The target is Conserved domain protein.

Target sequence: MKMAKETIYRYSLRTASNCWLGEVILTDSKEFFAMTDWGNFNYCWSIQEDIRKFILHLDEDYFSRKMFQSVSYQCSTKKMEDCCKRFASKVLPALKEAIKKELVNTEE

Starting binder sequence: SFEVLERIVRRLERAARPLSDKVDVEVLLSRPDPVLFRITVYDPEGRKIRIPVVMIRDRDTDPDGERSGRRLAKFAVQRVRRRLARGRDDP

Computed backbone of the complex, before any changes:
């Protein structure tokens, strides 16, 4: 059994009202793992940029479409699309805030 | 535990094997929950396609991970097929 050895970035996210939202893990291999109250999503970007900096540039519509793409294409319903939009609207802003705080601390 | 993770890795490998000449499955995080897996398959041009998947199991109702592993393998195969059918669709 192979165990991956690489840096991961973990974020425990909360909504603006300070309710626990979930956990996001990012990897140096450009992978995204989300385990949240608004859904569980996974994606891997084919990018050269640091995934944290890449995510800071994303808009919600793009992010929602990638999350929709990451679920089963057999469940391509309007309901699932709306769930991905809600997920993006809750998770992306919280994740960006967490990344910004982390990067400010490491910039000295 | 380790035996459960090893069994699930083998299940994922077997499930993806018909879809790719080479399949690598790695464990990224081996806490009791969640367990994070990376499945790497290769398109016909030899390019790596990485499919991250997450297993969360109810240890009371699924202590050996069989139910969660079967569900995970089913989703993983669907994701691999979709990615291979689209080729490299990076945006």
């Amino acid at each position: 059994m192979k165990m991956a050895k690489e840096t991961i970035y973990r974020y425990s996210l909360r909504t603006a009202s300070n309710c626990w939202l979930g956990e996001v893990i990012l990897t140096d291999s450009k992978e995204f793992f989300a385990m949240t109250d608004w859904g569980n999503f996974n994606y891997c970007w084919s990018i050269q940029e640091d995934i944290r900096k890449f995510i800071l540039h994303l808009d919600e519509d793009y992010f929602s479409r990638k999350m929709f793409q990451s679920v089963s294409y057999q469940c391509s319903t309007k309901k699932m699309e709306d769930c991905c939009k809600r997920f993006a609207s809750k998770v992306l802003p919280a994740l960006k805030e967490a990344i910004k705080k982390e990067l400010v601390n490491t910039e000295e | 535990s380790f035996e459960v993770l090893e069994r699930i890795v083998r299940r994922l490998e077997r499930a993806a094997r018909p879809l790719s000449d080479k399949v690598d499955v790695e464990v990224l995080l081996s806490r009791p929950d969640p367990v994070l897996f990376r499945i790497t398959v290769y398109d016909p041009e030899g390019r790596k396609i990485r499919i991250p998947v997450v297993m969360i199991r109810d240890r009371d109702t699924d202590p050996d991970g069989e139910r969660s592993g079967r569900r995970l393998a089913k989703f993983a195969v669907q994701r691999v097929r979709r990615r291979l059918a689209r080729g490299r669709d990076d945006p």

Every structure and outcome here is a model's prediction, not a laboratory measurement.

Q: Binder Asp89, in a loop, grazes target Gln69. Is the D89E variant a weaker or stronger partner for the target?

A: Neither, by prediction. The longer glutamate only brushes target Tyr43 and Gln69, so the starting binder remains the parent sequence.

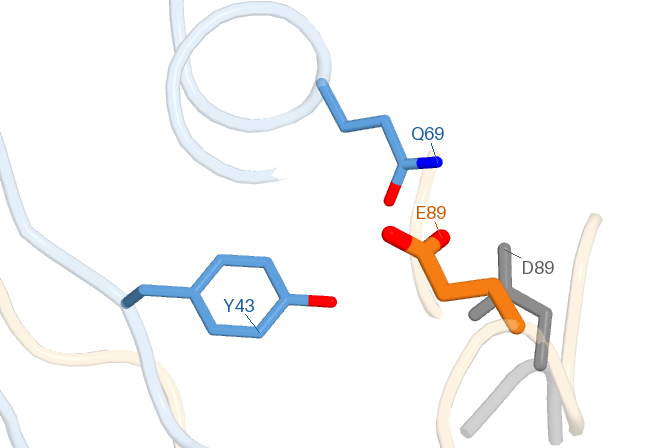
D89E beside Tyr43 and Gln69, with the old side chain gray, the new one orange and target residues blue. Throughout, dashed lines are the polar contacts of just the one model drawn; some don't hold up in repeat predictions, and the text doesn't count them.

Q: Binder Leu36, on strand 2, rests against target Ile25, Phe33 and Met35. Is L36A a gain-of-affinity edit?

A: No, predicted affinity falls sharply, and the binder cannot be placed reliably. Alanine is probably too small to cover this hydrophobic patch.

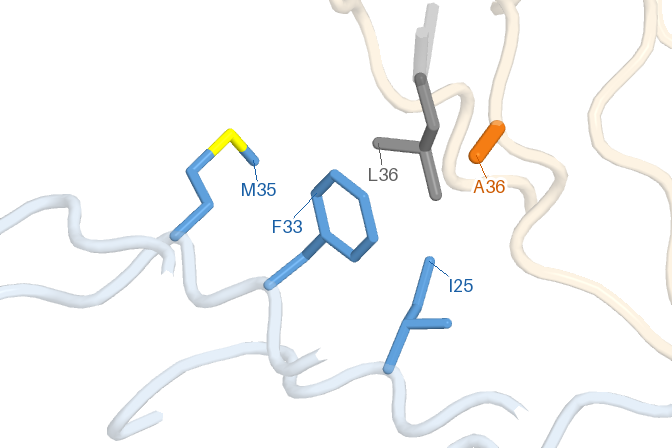
L36A with target Ile25, Phe33 and Met35.

Q: Binder Leu28, on strand 1, contacts target Ala4 and Phe33. Does the L28K variant bind less or more avidly than the parent sequence?

A: Far less avidly, the model predicts, with no trustworthy binding arrangement. Burying a charge against nonpolar side chains is the likely cost.

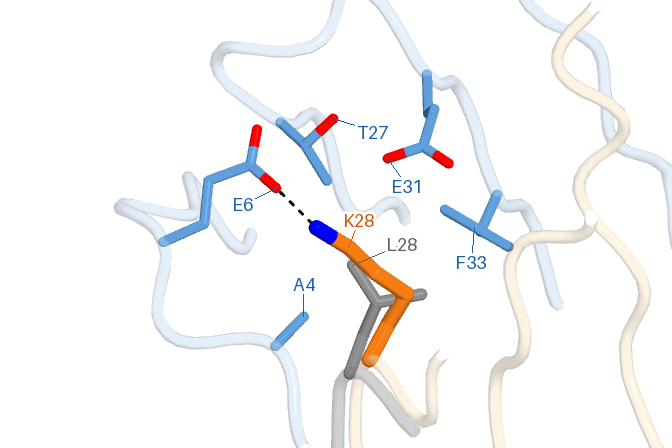
L28K with target Ala4, Glu6, Thr27, Glu31 and Phe33.

Q: My budget covers only variants that improve binding. Does R50E qualify, given that this strand 3 arginine touches target Ser29 and Cys44?

A: It doesn't; predicted binding drops steeply, and the complex becomes uncertain. Glutamate may be repelled by nearby target Glu31.

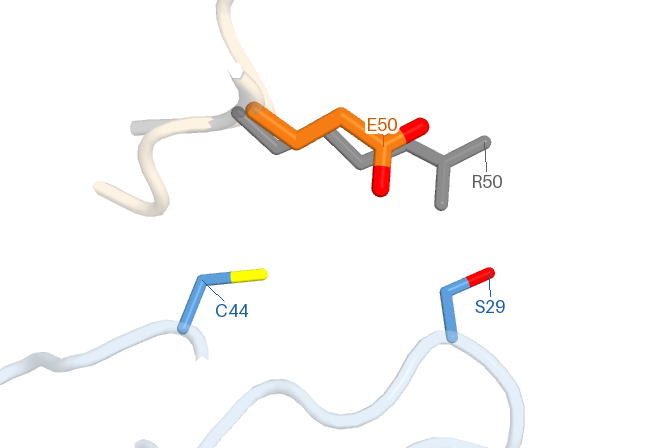
R50E laid onto the parent sequence's pose, with target Ser29 and Cys44.

Q: Binder Leu5, in helix 1, leans on target Met1. Does L5F make a weaker or stronger partner?

A: Apparently neither, as modelled. Phenylalanine also meets target Met1, suggesting that either hydrophobic side chain serves. Leucine stays.

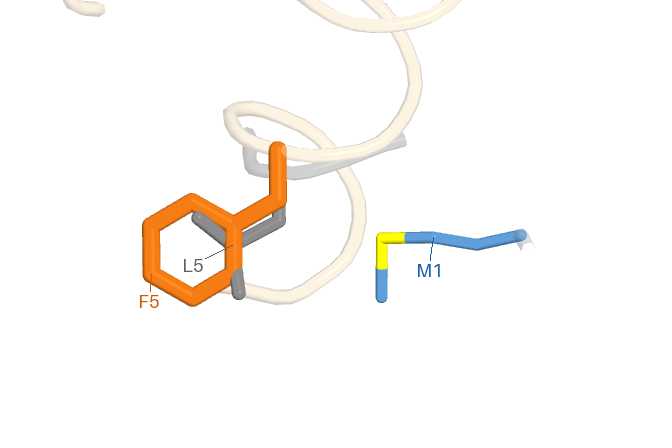
L5F with target Met1.

Q: Binder Asp24, on strand 1, has no lasting contact with the target. Does D24N gain affinity?

A: No, computed affinity is about unchanged. Asparagine hydrogen-bonds to target Lys2, perhaps merely replacing a bond to water. Aspartate stays.

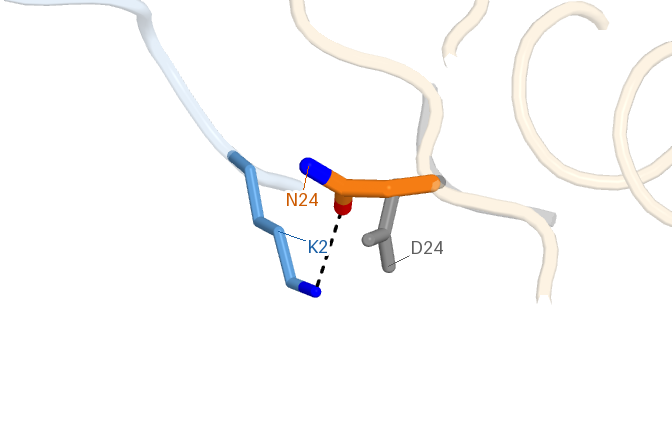
D24N with target Lys2.

Q: Binder Val54, on strand 3, sits against target Phe33 and Met35. Does the V54M variant bind less or more avidly?

A: More avidly, by prediction, so V54M joins the parent sequence. Methionine contacts target Met35, Asn40 and Phe41; its longer, flexible side chain probably covers more of the target's sheet.

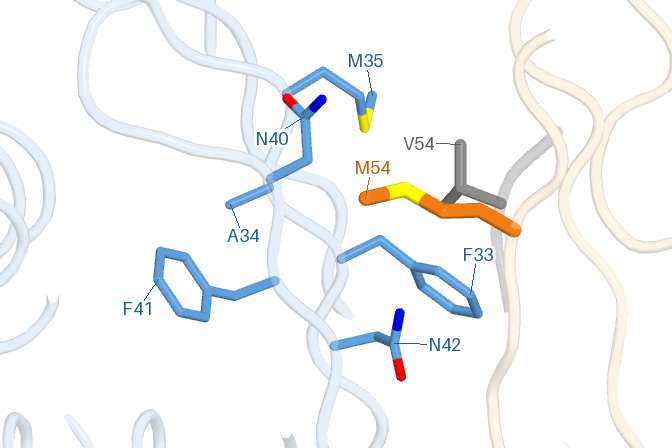
V54M with target Phe33, Met35, Asn40 and Phe41.

Q: Binder Pro34, on strand 2, touches target Met35. If I can only afford improvements, does P34I qualify?

A: It qualifies; predicted binding goes up, and the edit is kept. Isoleucine still touches target Met35, while binder Met54 now reaches target Phe33. Isoleucine suits a strand better than proline does, which may steady this surface.

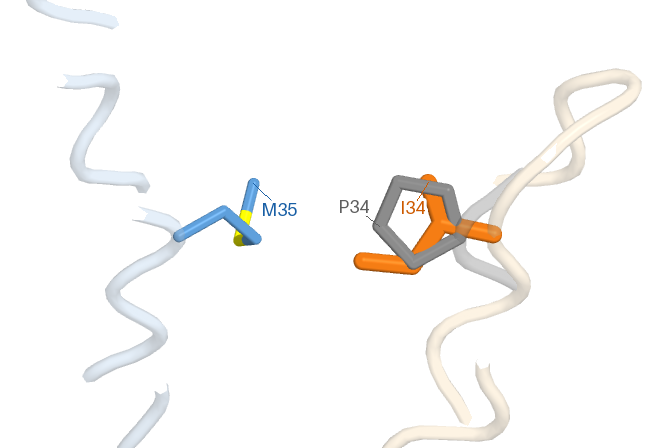
P34I with target Met35.

Q: Binder Phe75, in helix 2, lies against target Gln74. Is the F75E variant a weaker or stronger partner?

A: Stronger, the model suggests, and F75E is carried forward. Glutamate rests on target Tyr73 and hydrogen-bonds to it, and binder Arg79 now meets the same tyrosine. A side chain able to accept a hydrogen bond seems to suit this spot.

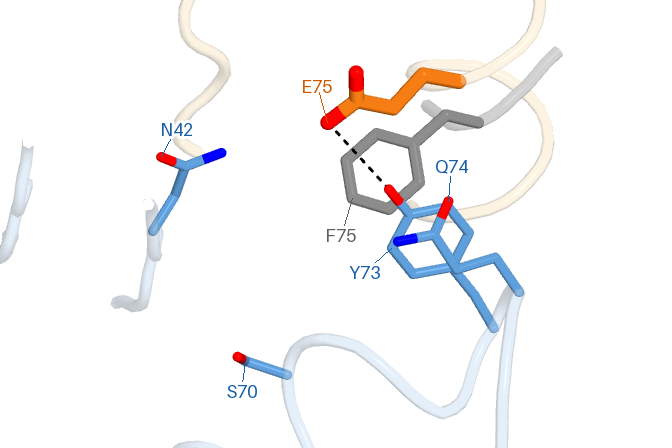
F75E with target Asn42, Ser70, Tyr73 and Gln74.

Q: Binder Gln78, a helical turn along, also contacts target Tyr73. Is Q78L a gain-of-affinity edit?

A: No, predicted affinity holds roughly level, so glutamine stays. Leucine keeps the contact, which apparently needs no polar group.

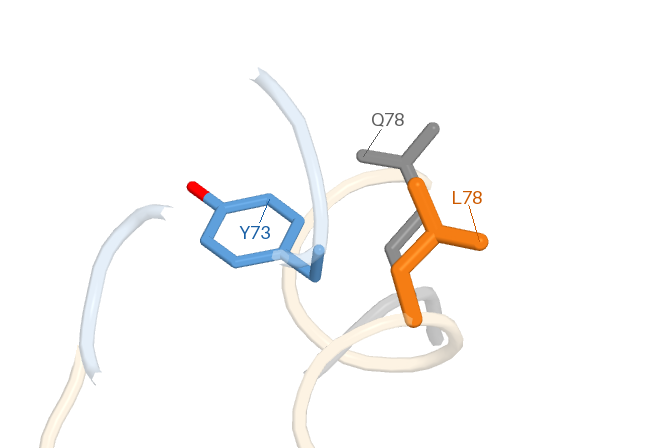
Q78L with target Tyr73.

Q: Binder Leu36 now covers target Ile25 and Phe33. Does the L36V variant bind less or more avidly?

A: Much less avidly, as computed. Valine retains target Phe33 but loses Ile25. Together with the alanine variant, this suggests that reach matters as well as hydrophobicity.

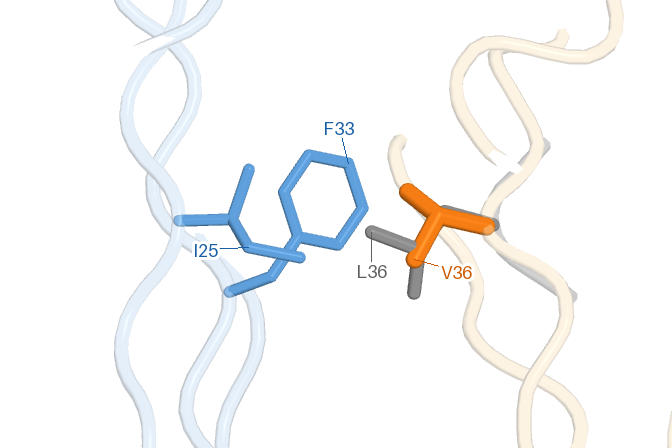
L36V with target Ile25 and Phe33.

Q: Binder Arg79, in helix 2, hydrogen-bonds to the backbone of target Ser70 and leans on Tyr73. Does R79Y earn a place in my budget?

A: It doesn't; predicted binding falls a long way. Tyrosine finds no stable partner, and binder Leu28 loses target Phe33. A rigid ring probably cannot replace arginine's long, flexible hydrogen-bond donor.

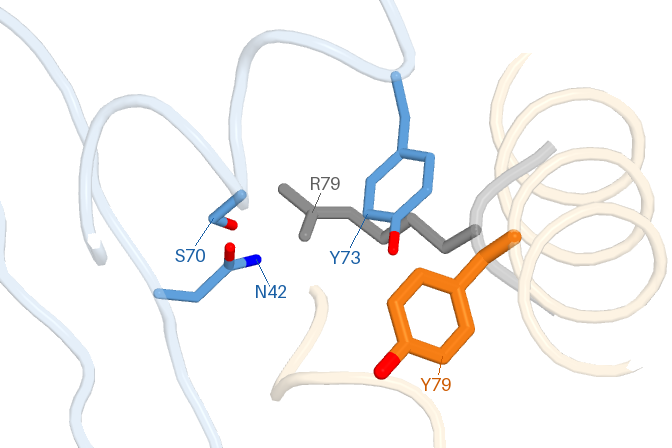
R79Y with target Asn42, Ser70 and Tyr73.

Q: Binder Glu26, on strand 1, touches target Lys2, while binder Arg82, in helix 2, hydrogen-bonds to target Ser72 and contacts Tyr73. Do E26K and R82A together make a weaker or stronger partner?

A: Stronger, by prediction, and both enter the parent sequence. Binder Lys26 still touches target Lys2, Ala82 only skims target Tyr73, and binder Glu6 gains a hydrogen bond to the backbone of target Met1. These contacts don't readily explain the gain, and neither edit can be credited alone.

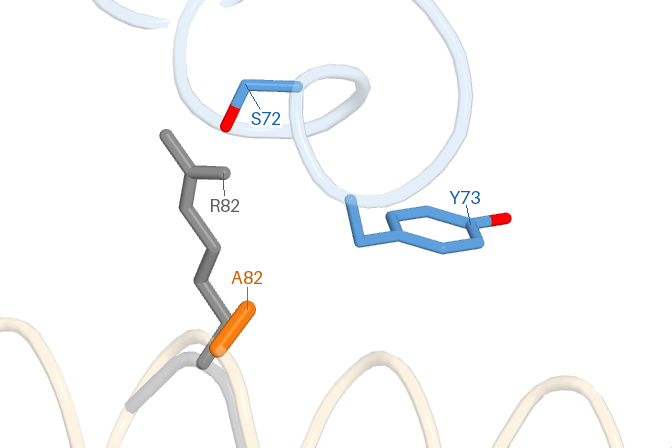
R82A with target Ser72 and Tyr73.

Q: Binder Lys26 lies alongside target Lys2. Does K26Q gain affinity?

A: No, modelled affinity is about the same, so lysine stays. Glutamine contacts target Ala4 instead, suggesting that a positive charge here is dispensable.

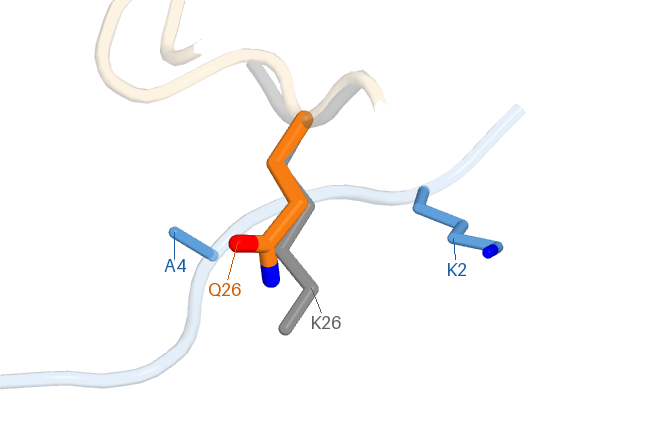
K26Q with target Lys2 and Ala4.

Q: In binder helix 2, Arg83 grazes target Ser46 and Arg86 rests on target Gln69. Does the variant with R83Y and R86E bind less or more avidly?

A: Less avidly, the model predicts. The tyrosine brushes target Tyr43 and Cys44, and the glutamate scarcely reaches target Ser72. New hydrogen bonds from binder Asp90 apparently don't compensate. Losing the Gln69 contact may matter, but either edit could be responsible.

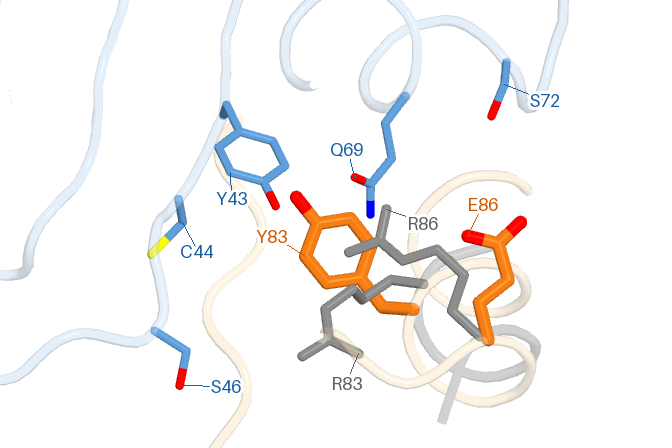
R83Y and R86E with target Tyr43, Cys44, Ser46, Gln69 and Ser72.

Q: Binder Pro52, on strand 3, nestles among target Phe33, Asn42, Tyr43 and Cys44. Paying only for better binding, should I order P52M?

A: No; predicted binding is far lower. Methionine contacts target Glu31, Phe32, Phe33 and Asn42 but leaves Tyr43 and Cys44, and binder Arg31 loses its salt bridge to target Glu23. The extra bulk probably shifts the binder's sheet.

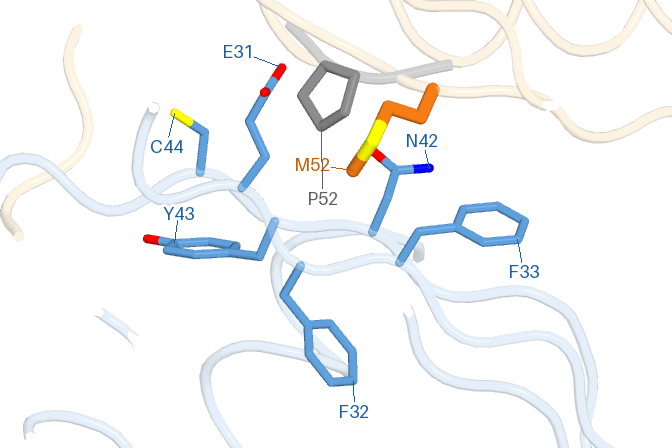
P52M with target Glu31, Phe32, Phe33, Asn42, Tyr43 and Cys44.

Q: Binder Leu5 touches target Met1, and binder Arg50 touches target Ser29. Is the variant with L5G and R50E a weaker or stronger partner?

A: Far weaker, as modelled. Glycine lets go of target Met1, and glutamate makes only glancing contact with target Ser29 and Cys44. R50E alone was very damaging in an earlier parent sequence, so it may account for much of this; glycine's share is unknown.

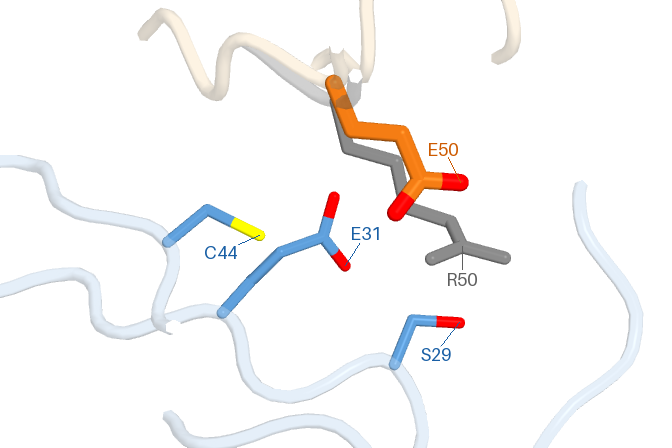
R50E with target Ser29, Glu31 and Cys44.

The best design overall carries E26K, P34I, V54M, F75E and R82A. It is predicted to bind far better than the start, with a confidently modelled interface.

Final binder sequence: SFEVLERIVRRLERAARPLSDKVDVKVLLSRPDIVLFRITVYDPEGRKIRIPVMMIRDRDTDPDGERSGRRLAKEAVQRVRARLARGRDDP

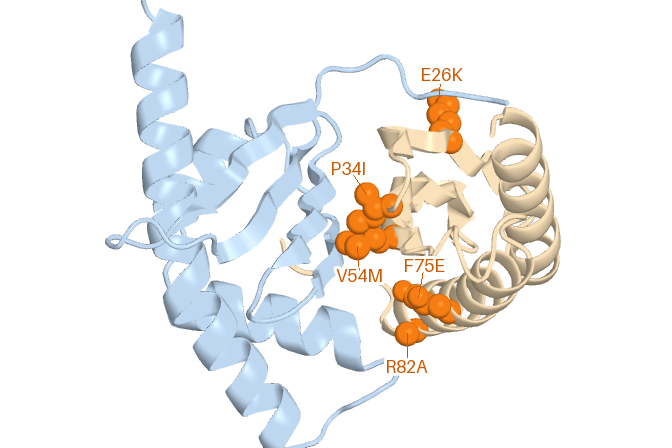
The final complex, with the target pale blue, the binder pale orange and side chains that differ from the start as orange spheres.

The predictions favor a binder whose strands cover target Ile25, Phe33 and Met35 with well-fitted hydrophobic side chains: leucine at 28 and 36, isoleucine at 34, methionine at 54 and a compact proline at 52. Around that patch, binder Val27 pairs its backbone with the target's N-terminal segment, Arg31 and Arg38 form salt bridges with target glutamates, and Arg50 lies against target Ser29. In helix 2, they favor hydrogen-bonding side chains, with binder Glu75 engaging target Tyr73 and Arg79 reaching the backbone of target Ser70.

Binder positions 5, 24, 26, 78 and 89 each tolerate an alternative. The predictions argue against shortening Leu36, putting lysine at 28, reversing the charge at 50, crowding position 52, swapping Arg79 for tyrosine, or combining R83Y with R86E.